# A nanobody against a Halieaceae lysozyme inhibitor, swap by swap

The starting design is a 116-residue nanobody set against a C-type lysozyme inhibitor domain-containing protein from Halieaceae. All structures and binding outcomes here are computed predictions, not laboratory measurements.

Target: MKRTLLLLLAISIAACATGTDPAVTASAIDDFQPDARPTAKTMVYECDDAEFITRVGPGEMALWFEDRYLILSQVRAASGTKYQEGDVVFWSKGDQVIFSAAGVRYANCQINHVRAPWEDARRRGVDFRAVGNEPGWHLEVRGDQHLLFVGDYGATKIMFSNVHTTEDREQLHYLSQDDDNSINVTVIESACIDTMKGDQFPYNVQVQLNDRNYQGCGRTLDHPWE

Starting binder: EVQLVESGGGLVQAGGSLGLSCSASGLTFPIVSSGWYRQAPGKQREFVARILLGRLKDYADTVKGRFTISRDNAKNTVYLQMNSLKPEDTAVYYCSSKDSSGNLYWGQGTLVTVSS

Predicted structure:
């Protein structure tokens, strides 16, 4: 099944390049190839006495649980979707999730929708992520060459492929433009509180997208392994 | 061949301080992100601190206010200053770096032991 989001195509910004323009083919979709690989979903499950993180791919599930990293294979089930490797079982049926490992069955597993986007971004190689409210927006920077902005509760989605960075004593700026848009992201080292859940972030983030301004909080990310 | 080499580990009393460094050599692409991770015996490796573009820093909650990450771009060296050390900080400390092409590198680790 192919989902093609025809938004932005092959847009290069030369204004930020210093000596080289790492021409990233600007694809308007996250899976632009004809059989675009399914977007891996990262879920954070919190159970009564445990938590685990999953990332589903074709026929398999990556699982992070306590000090273990496992790849579970999809197996046949009478209903729902089941993944298994040895004594580790994940089984989703309707609204119910069954998780067991090492002879223990974990109860009342629920998805933490607040953490999931952050853990997903981390596993996609995002280096910096920021979020804001009213209107809802987020932005993600991967390397110093890719910047995704999603704003206005999803109505605006722009990928920038040639990102220039500058800094002064107190601030870092991500700068980019394409034929239709320009963006200046200012990152300020100052405690920032996300009013939706009271989380503290080390950075205030200001976004100027064309003539519009957005305010929010951000932090750095990494994927701890390969 | 890219190599990351940690140094500065050792034995220190609780409440003391220790500075770690991690030097990179053999780079083809510039480093854009560096971090420190630690692994205590029998435990999973955990995040300690990260510095992006030599500027943006983040820390694990357990070390905030006590540890400071910094980077010297001219020397391709990242540092971890550890203050107010506790016995639970005892671990092998690994540095990692990611270059502008997305390649990830790890050091071999340096042992930090914090005695009571």
């Amino acid at each position: 099944m192919k989902r093609t989001l025809l938004l932005l195509l092959a847009i290069s910004i030369a204004a930020c390049a210093t000596g080289t323009d790492p021409a990233v083919t600007a694809s308007a979709i996250d899976d632009f190839q004809p059989d675009a690989r399914p977007t891996a979903k990262t879920m954070v499950y919190e159970c009564d006495d445990a938590e685990f993180i999953t990332r589903v791919g074709p026929g398999e599930m990556a699982l992070w649980f306590e000090d273990r990293y496992l790849i579970l294979s999809q197996v046949r089930a009478a209903s729902g979707t089941k993944y298994q490797e040895g004594d580790v079982v994940f089984w989703s049926k309707g609204d119910q999730v069954i998780f067991s490992a090492a002879g223990v069955r974990y109860a009342n597993c629920q998805i933490n929708h607040v953490r999931a986007p952050w853990e997903d971004a981390r596993r996609r190689g995002v280096d910096f992520r920021a979020v804001g409210n009213e209107p809802g927006w987020h932005l993600e920077v991967r390397g110093d060459q890719h910047l995704l902005f999603v704003g206005d509760y999803g109505a605006t989605k722009i990928m920038f492929s040639n990102v220039h960075t500058t800094e002064d004593r107190e601030q870092l700026h991500y700068l980019s433009q394409d034929d239709d848009n320009s963006i200046n992201v200012t990152v300020i080292e100052s405690a920032c509180i996300d009013t939706m859940k009271g989380d503290q972030f080390p950075y205030n983030v200001q976004v100027q997208l064309n003539d519009r301004n957005y305010q929010g909080c951000g932090r750095t990310l990494d994927h701890p392994w390969e | 061949e890219v190599q990351l080499v940690e140094s500065g580990g050792g034995l220190v009393q609780a409440g003391g301080s220790l500075g770690l460094s991690c030097s990179a050599s053999g780079l083809t692409f510039p480093i854009v992100s560096s971090g420190w991770y630690r692994q205590a015996p029998g435990k999973q490796r955990e995040f300690v601190a990260r510095i992006l573009l030599g500027r943006l820093k983040d820390y694990a909650d357990t070390v905030k206010g006590r540890f400071t990450i910094s980077r010297d771009n001219a020397k391709n060296t990242v540092y971890l200053q550890m203050n107010s050390l506790k016995p639970e900080d005892t671990a092998v400390y690994y540095c990692s770096s990611k270059d502008s092409s997305g390649n990830l590198y790890w050091g071999q680790g340096t042992l930090v032991t914090v005695s009571s």

Numbering runs sequentially along each chain, not by an antibody scheme, so any residue above 116 is the target's.

CDR2 supplies much of the contact. Binder L56 nestles against a largely hydrophobic strand surface, including target F128, L172, V187 and Y203. Nearby are three salt bridges: binder R50 to D222, D58 to R219 and, from CDR3, K98 to D127. Framework Y37 and W106 rest on the target's loop residue P224. Each trial is compared with the incumbent, the best design so far.

## Trial 1: D58W and S100A

The D58W/S100A variant is predicted to lose much of its affinity. In CDR2, D58 pairs with R219 and hydrogen-bonds to the T220 backbone, whereas S100 in CDR3 only grazes Q145. The variant has no reliable placement, plausibly because tryptophan replaces a paired charge with bulk. The starting design stays.

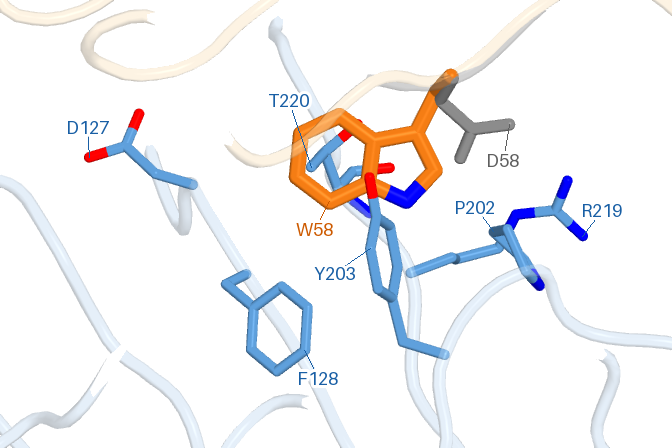
D58W overlaid on the earlier pose near target R219 and T220, with the old side chain gray, the new one orange and target residues blue. Dashes in these pictures mark polar contacts in a single prediction; the description keeps to bonds found in a majority of the models.

## Trial 2: R50Q and K98L

The R50Q/K98L variant is expected to bind far less strongly. Both swaps remove a positive charge facing a target aspartate, D222 for R50 and D127 for K98. No dependable pose emerges. The missing salt bridges are the likely cause, though their shares cannot be separated, and both swaps are dropped.

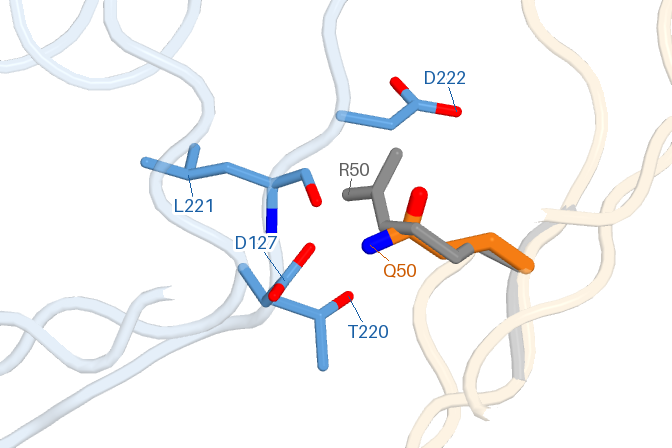
R50Q overlaid on the earlier pose, beside target D127, T220, L221 and D222.

## Trial 3: F29S and D58E

With F29S and D58E, predicted binding improves. Position 29, in CDR1, makes no lasting contact either way. The longer E58 gives up the R219 salt bridge but lies against P202, Y203, R219 and T220, hydrogen-bonding to T220's side chain as well as its backbone. Elsewhere, binder R45 pairs with E226 and R50 loses its bond to the L221 backbone. Extra reach with the same charge may be what helps. This becomes the incumbent.

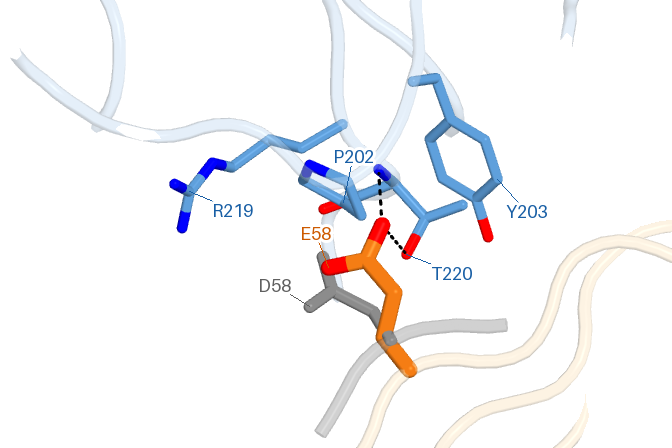
D58E among target P202, Y203, R219 and T220.

## Trial 4: L53F and L104I

Under L53F and L104I, modelled affinity for the target goes down sharply. In CDR2, L53 touches T165, L172 and Y174, and phenylalanine loses L172. In CDR3, L104 leans on H223, while isoleucine merely brushes W225. Both positions stay hydrophobic, so shape may matter, but these small changes hardly explain so large a drop. Neither swap is kept.

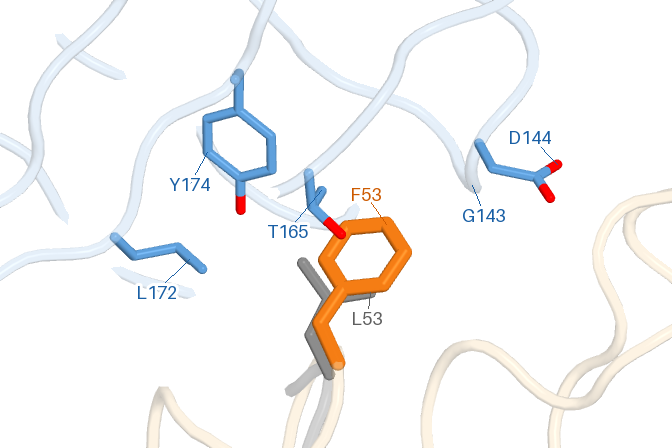
L53F near target T165, L172 and Y174.

## Trial 5: S33N and R55G

The S33N/R55G variant gains predicted affinity. In CDR1, S33 scarcely reaches D127, but the longer asparagine hydrogen-bonds to both D127 and the L221 backbone. In CDR2, glycine surrenders R55's salt bridge to E167 and its bond to the R169 backbone. The binder shifts, also losing the R45 salt bridge and some packing by L52 and L53. The new bonds, perhaps with a more flexible CDR2, seem to outweigh these losses. Both swaps carry forward.

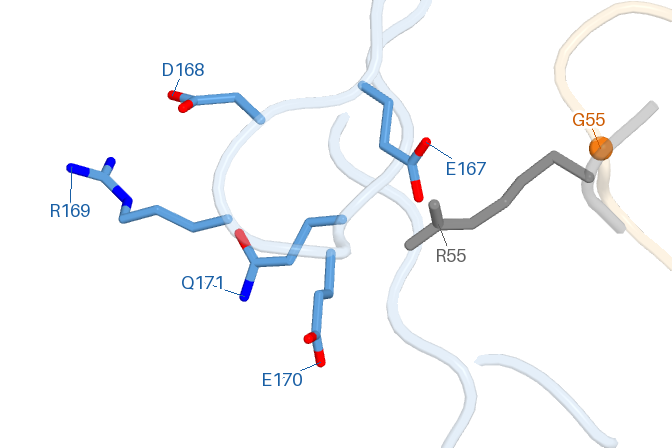
R55G beside the target stretch from E167 to Q171.

## Trial 6: G55R and K57I

The G55R/K57I variant is expected to bind less strongly. The restored arginine touches E167 and bonds to the E170 backbone without recovering its salt bridge. Position 57 holds Y203 through its backbone, so isoleucine keeps that bond. Binder L53 gains Y174, but V32 leaves G143 and E58 stops packing against R219, perhaps reflecting a poorer fit overall. The incumbent stands.

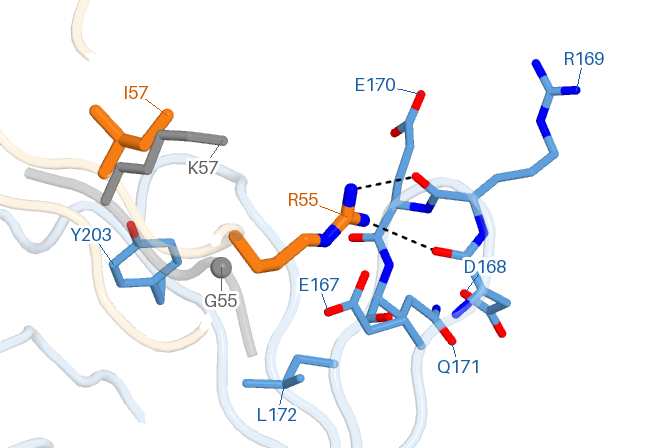
G55R and K57I with target E167, E170 and Y203.

## Trial 7: L53T and L56D

With L53T and L56D, computed binding weakens greatly. By now L53 only skims D144, whereas L56 sits among F128, L172, Y174, V187 and Y203. Burying a carboxylate there should be costly, making L56D the likelier reason the variant finds no convincing pose. Both swaps are discarded.

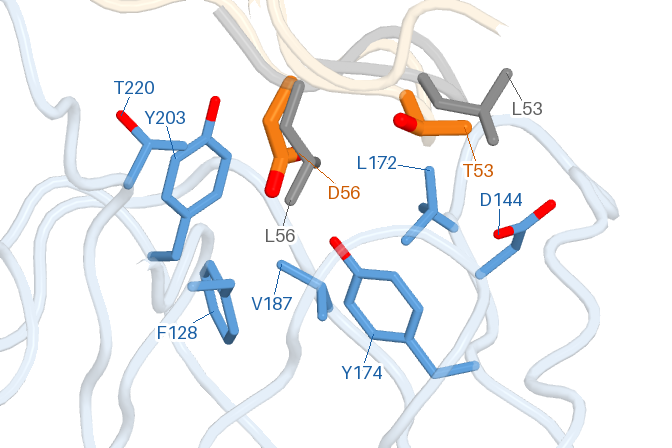
L56D and L53T overlaid on the earlier pose, near target F128, D144, L172, Y174 and Y203.

## Trial 8: G54S and L104H

Under G54S and L104H, predicted affinity goes up. Where glycine offers little, S54 in CDR2 meets L172 and Y174 and hydrogen-bonds to the tyrosine. H104 trades leucine's W225 contact for P224 and a hydrogen bond to D222. That aspartate also gains contact with binder N33, but loses its hydrogen bond to Y37 and its salt bridge to R50. Either new polar side chain could account for the gain, and both join the incumbent.

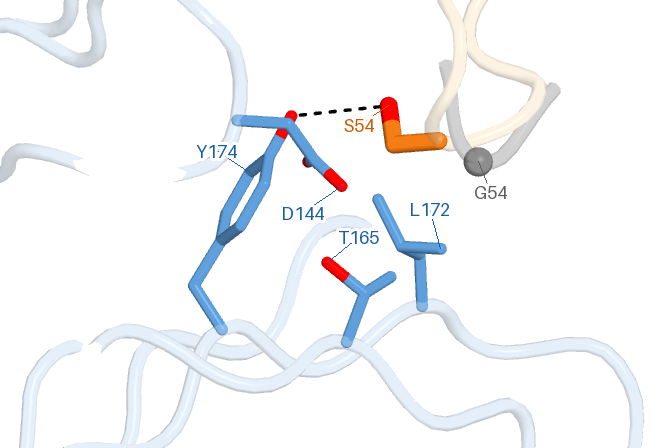
G54S beside target T165, L172 and Y174.

## Trial 9: L52N and S54V

The L52N/S54V variant loses a great deal of modelled affinity. In CDR2, L52 fits against D127 and T220, while asparagine makes only glancing contact. V54 touches T165 and L172 but lacks a hydroxyl for Y174, and binder N33 loses its bond to L221. Lost packing and lost hydrogen bonds probably add up. The incumbent is unchanged.

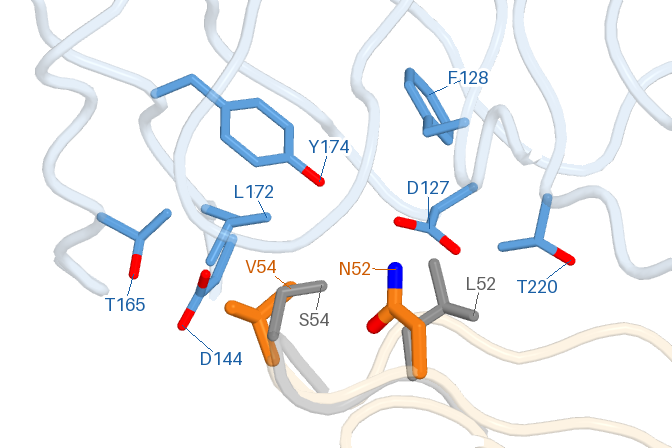
S54V and L52N with target D127, T165, L172, Y174 and T220.

## Trial 10: S54W and E58S

The S54W/E58S variant is predicted to bind much less strongly. Tryptophan may crowd the spot where S54 bonds to Y174. Serine, short and neutral, is unlikely to replace E58, which in this incumbent pairs with R219 and bonds to T220. There is no trustworthy pose to distinguish these explanations, and neither swap is kept.

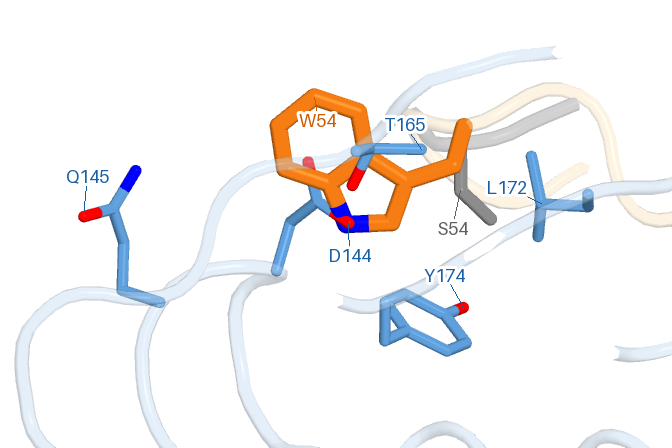
S54W overlaid on the earlier pose, near target D144, T165, L172 and Y174.

## Trial 11: L56S and E58P

With L56S and E58P, predicted binding weakens severely. Serine cannot cover the hydrophobic patch as L56 does, while proline removes the partner of R219 and T220 and may distort the backbone. Either could explain why no reliable complex is found. The incumbent stays.

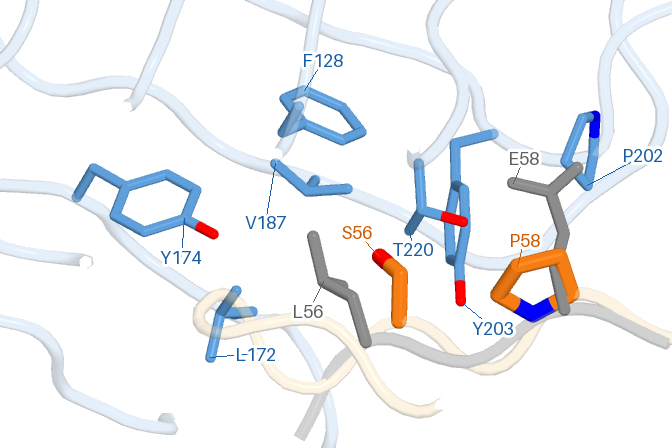
L56S and E58P overlaid on the earlier pose, with target F128, V187, P202, Y203 and T220.

## Trial 12: K98R and S100P

Under K98R and S100P, computed affinity goes down steeply. K98 holds D127 and the G125 backbone, but arginine, despite its equal charge, pairs with D222 instead. The binder shifts, and N33 lets go of L221 and D222. Position 100 has no persistent contact, though proline could reshape CDR3, so arginine cannot take sole blame. Both swaps are dropped.

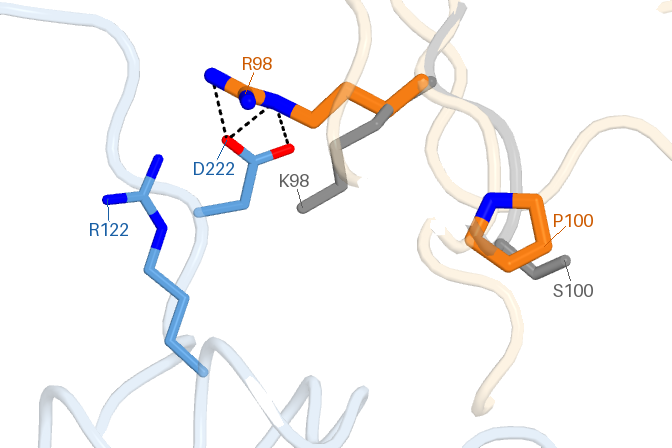
K98R and S100P near target R122 and D222, with the old binder overlaid on the new pose.

## Trial 13: R50I and L53Q

The R50I/L53Q variant is predicted to lose affinity. Isoleucine removes a positive charge close to target R122, but forfeits R50's hydrogen bonds to T220 and touches only D222. Q53 keeps little of leucine's contact with D144. As the binder shifts, its Y37 and F47 engage D222, which may cushion the loss. The incumbent holds.

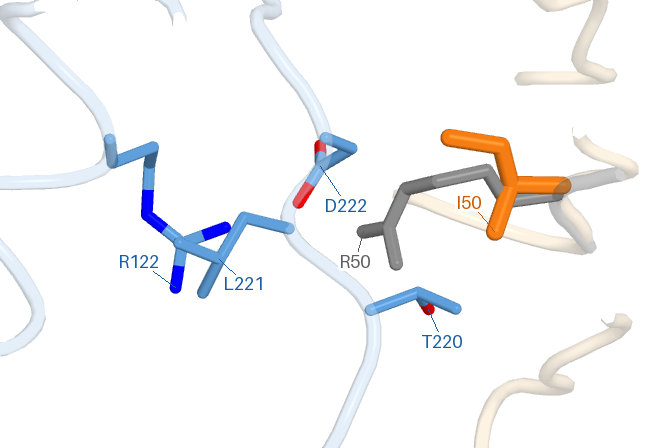
R50I beside target R122, T220, L221 and D222.

## Trial 14: L53N and L56F

The L53N/L56F variant is expected to bind far less strongly. In the incumbent, L53 rests on D144 and L56 fills the hydrophobic patch. A rigid aromatic ring may fit that patch badly, but without a credible pose, a contribution from N53 cannot be excluded. Neither swap is kept.

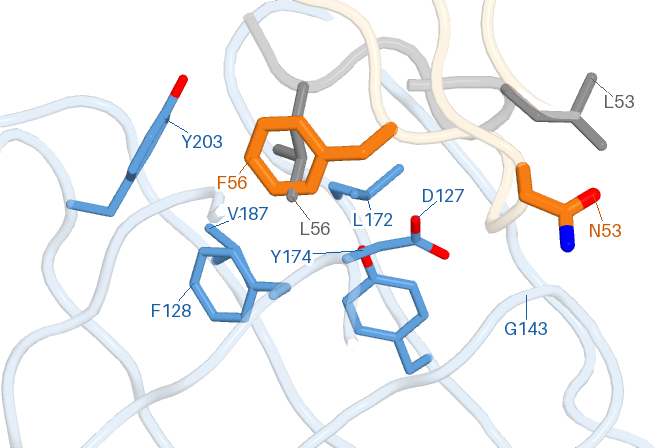
L56F and L53N near target F128, L172, Y174, V187 and Y203.

## The best design

The design from trial 8 is the overall best, with far better predicted binding than the start. It carries F29S, S33N, G54S, R55G, D58E and L104H.

Final binder: EVQLVESGGGLVQAGGSLGLSCSASGLTSPIVNSGWYRQAPGKQREFVARILLSGLKEYADTVKGRFTISRDNAKNTVYLQMNSLKPEDTAVYYCSSKDSSGNHYWGQGTLVTVSS

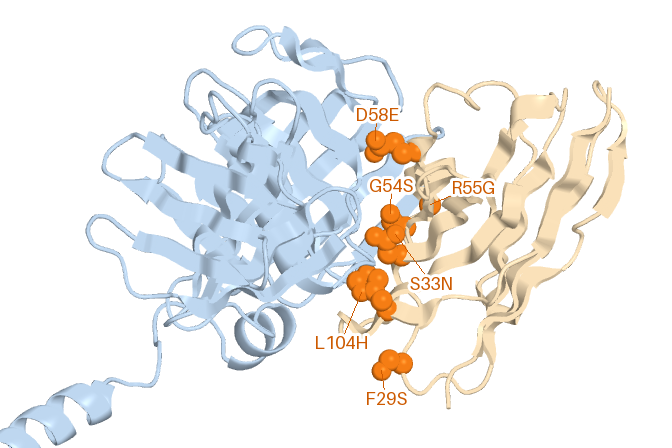
The final complex, with the target pale blue, the binder pale orange and side chains that differ from the start as orange spheres.

## What this target wants

Every trial pairs two swaps, so preferences at single positions are inferences. The predictions favor an interface centered on CDR2: leucine at 56 on the patch around F128 and Y203, leucine at 52 against D127 and T220, and a small hydroxyl at 54 for Y174, with glycine at 55.

Around that core, they favor polar side chains of suitable reach: binder E58 for R219 and T220, R50 for T220, N33 and K98 for D127, and H104 for D222. Framework aromatics Y37 and W106 cover P224 and W225.

They argue against polar or aromatic replacements at 56, bulk at 54 and removing the charges at 50, 58 or 98. Even conservative swaps deserve caution, since geometry appears to matter here as much as chemical class.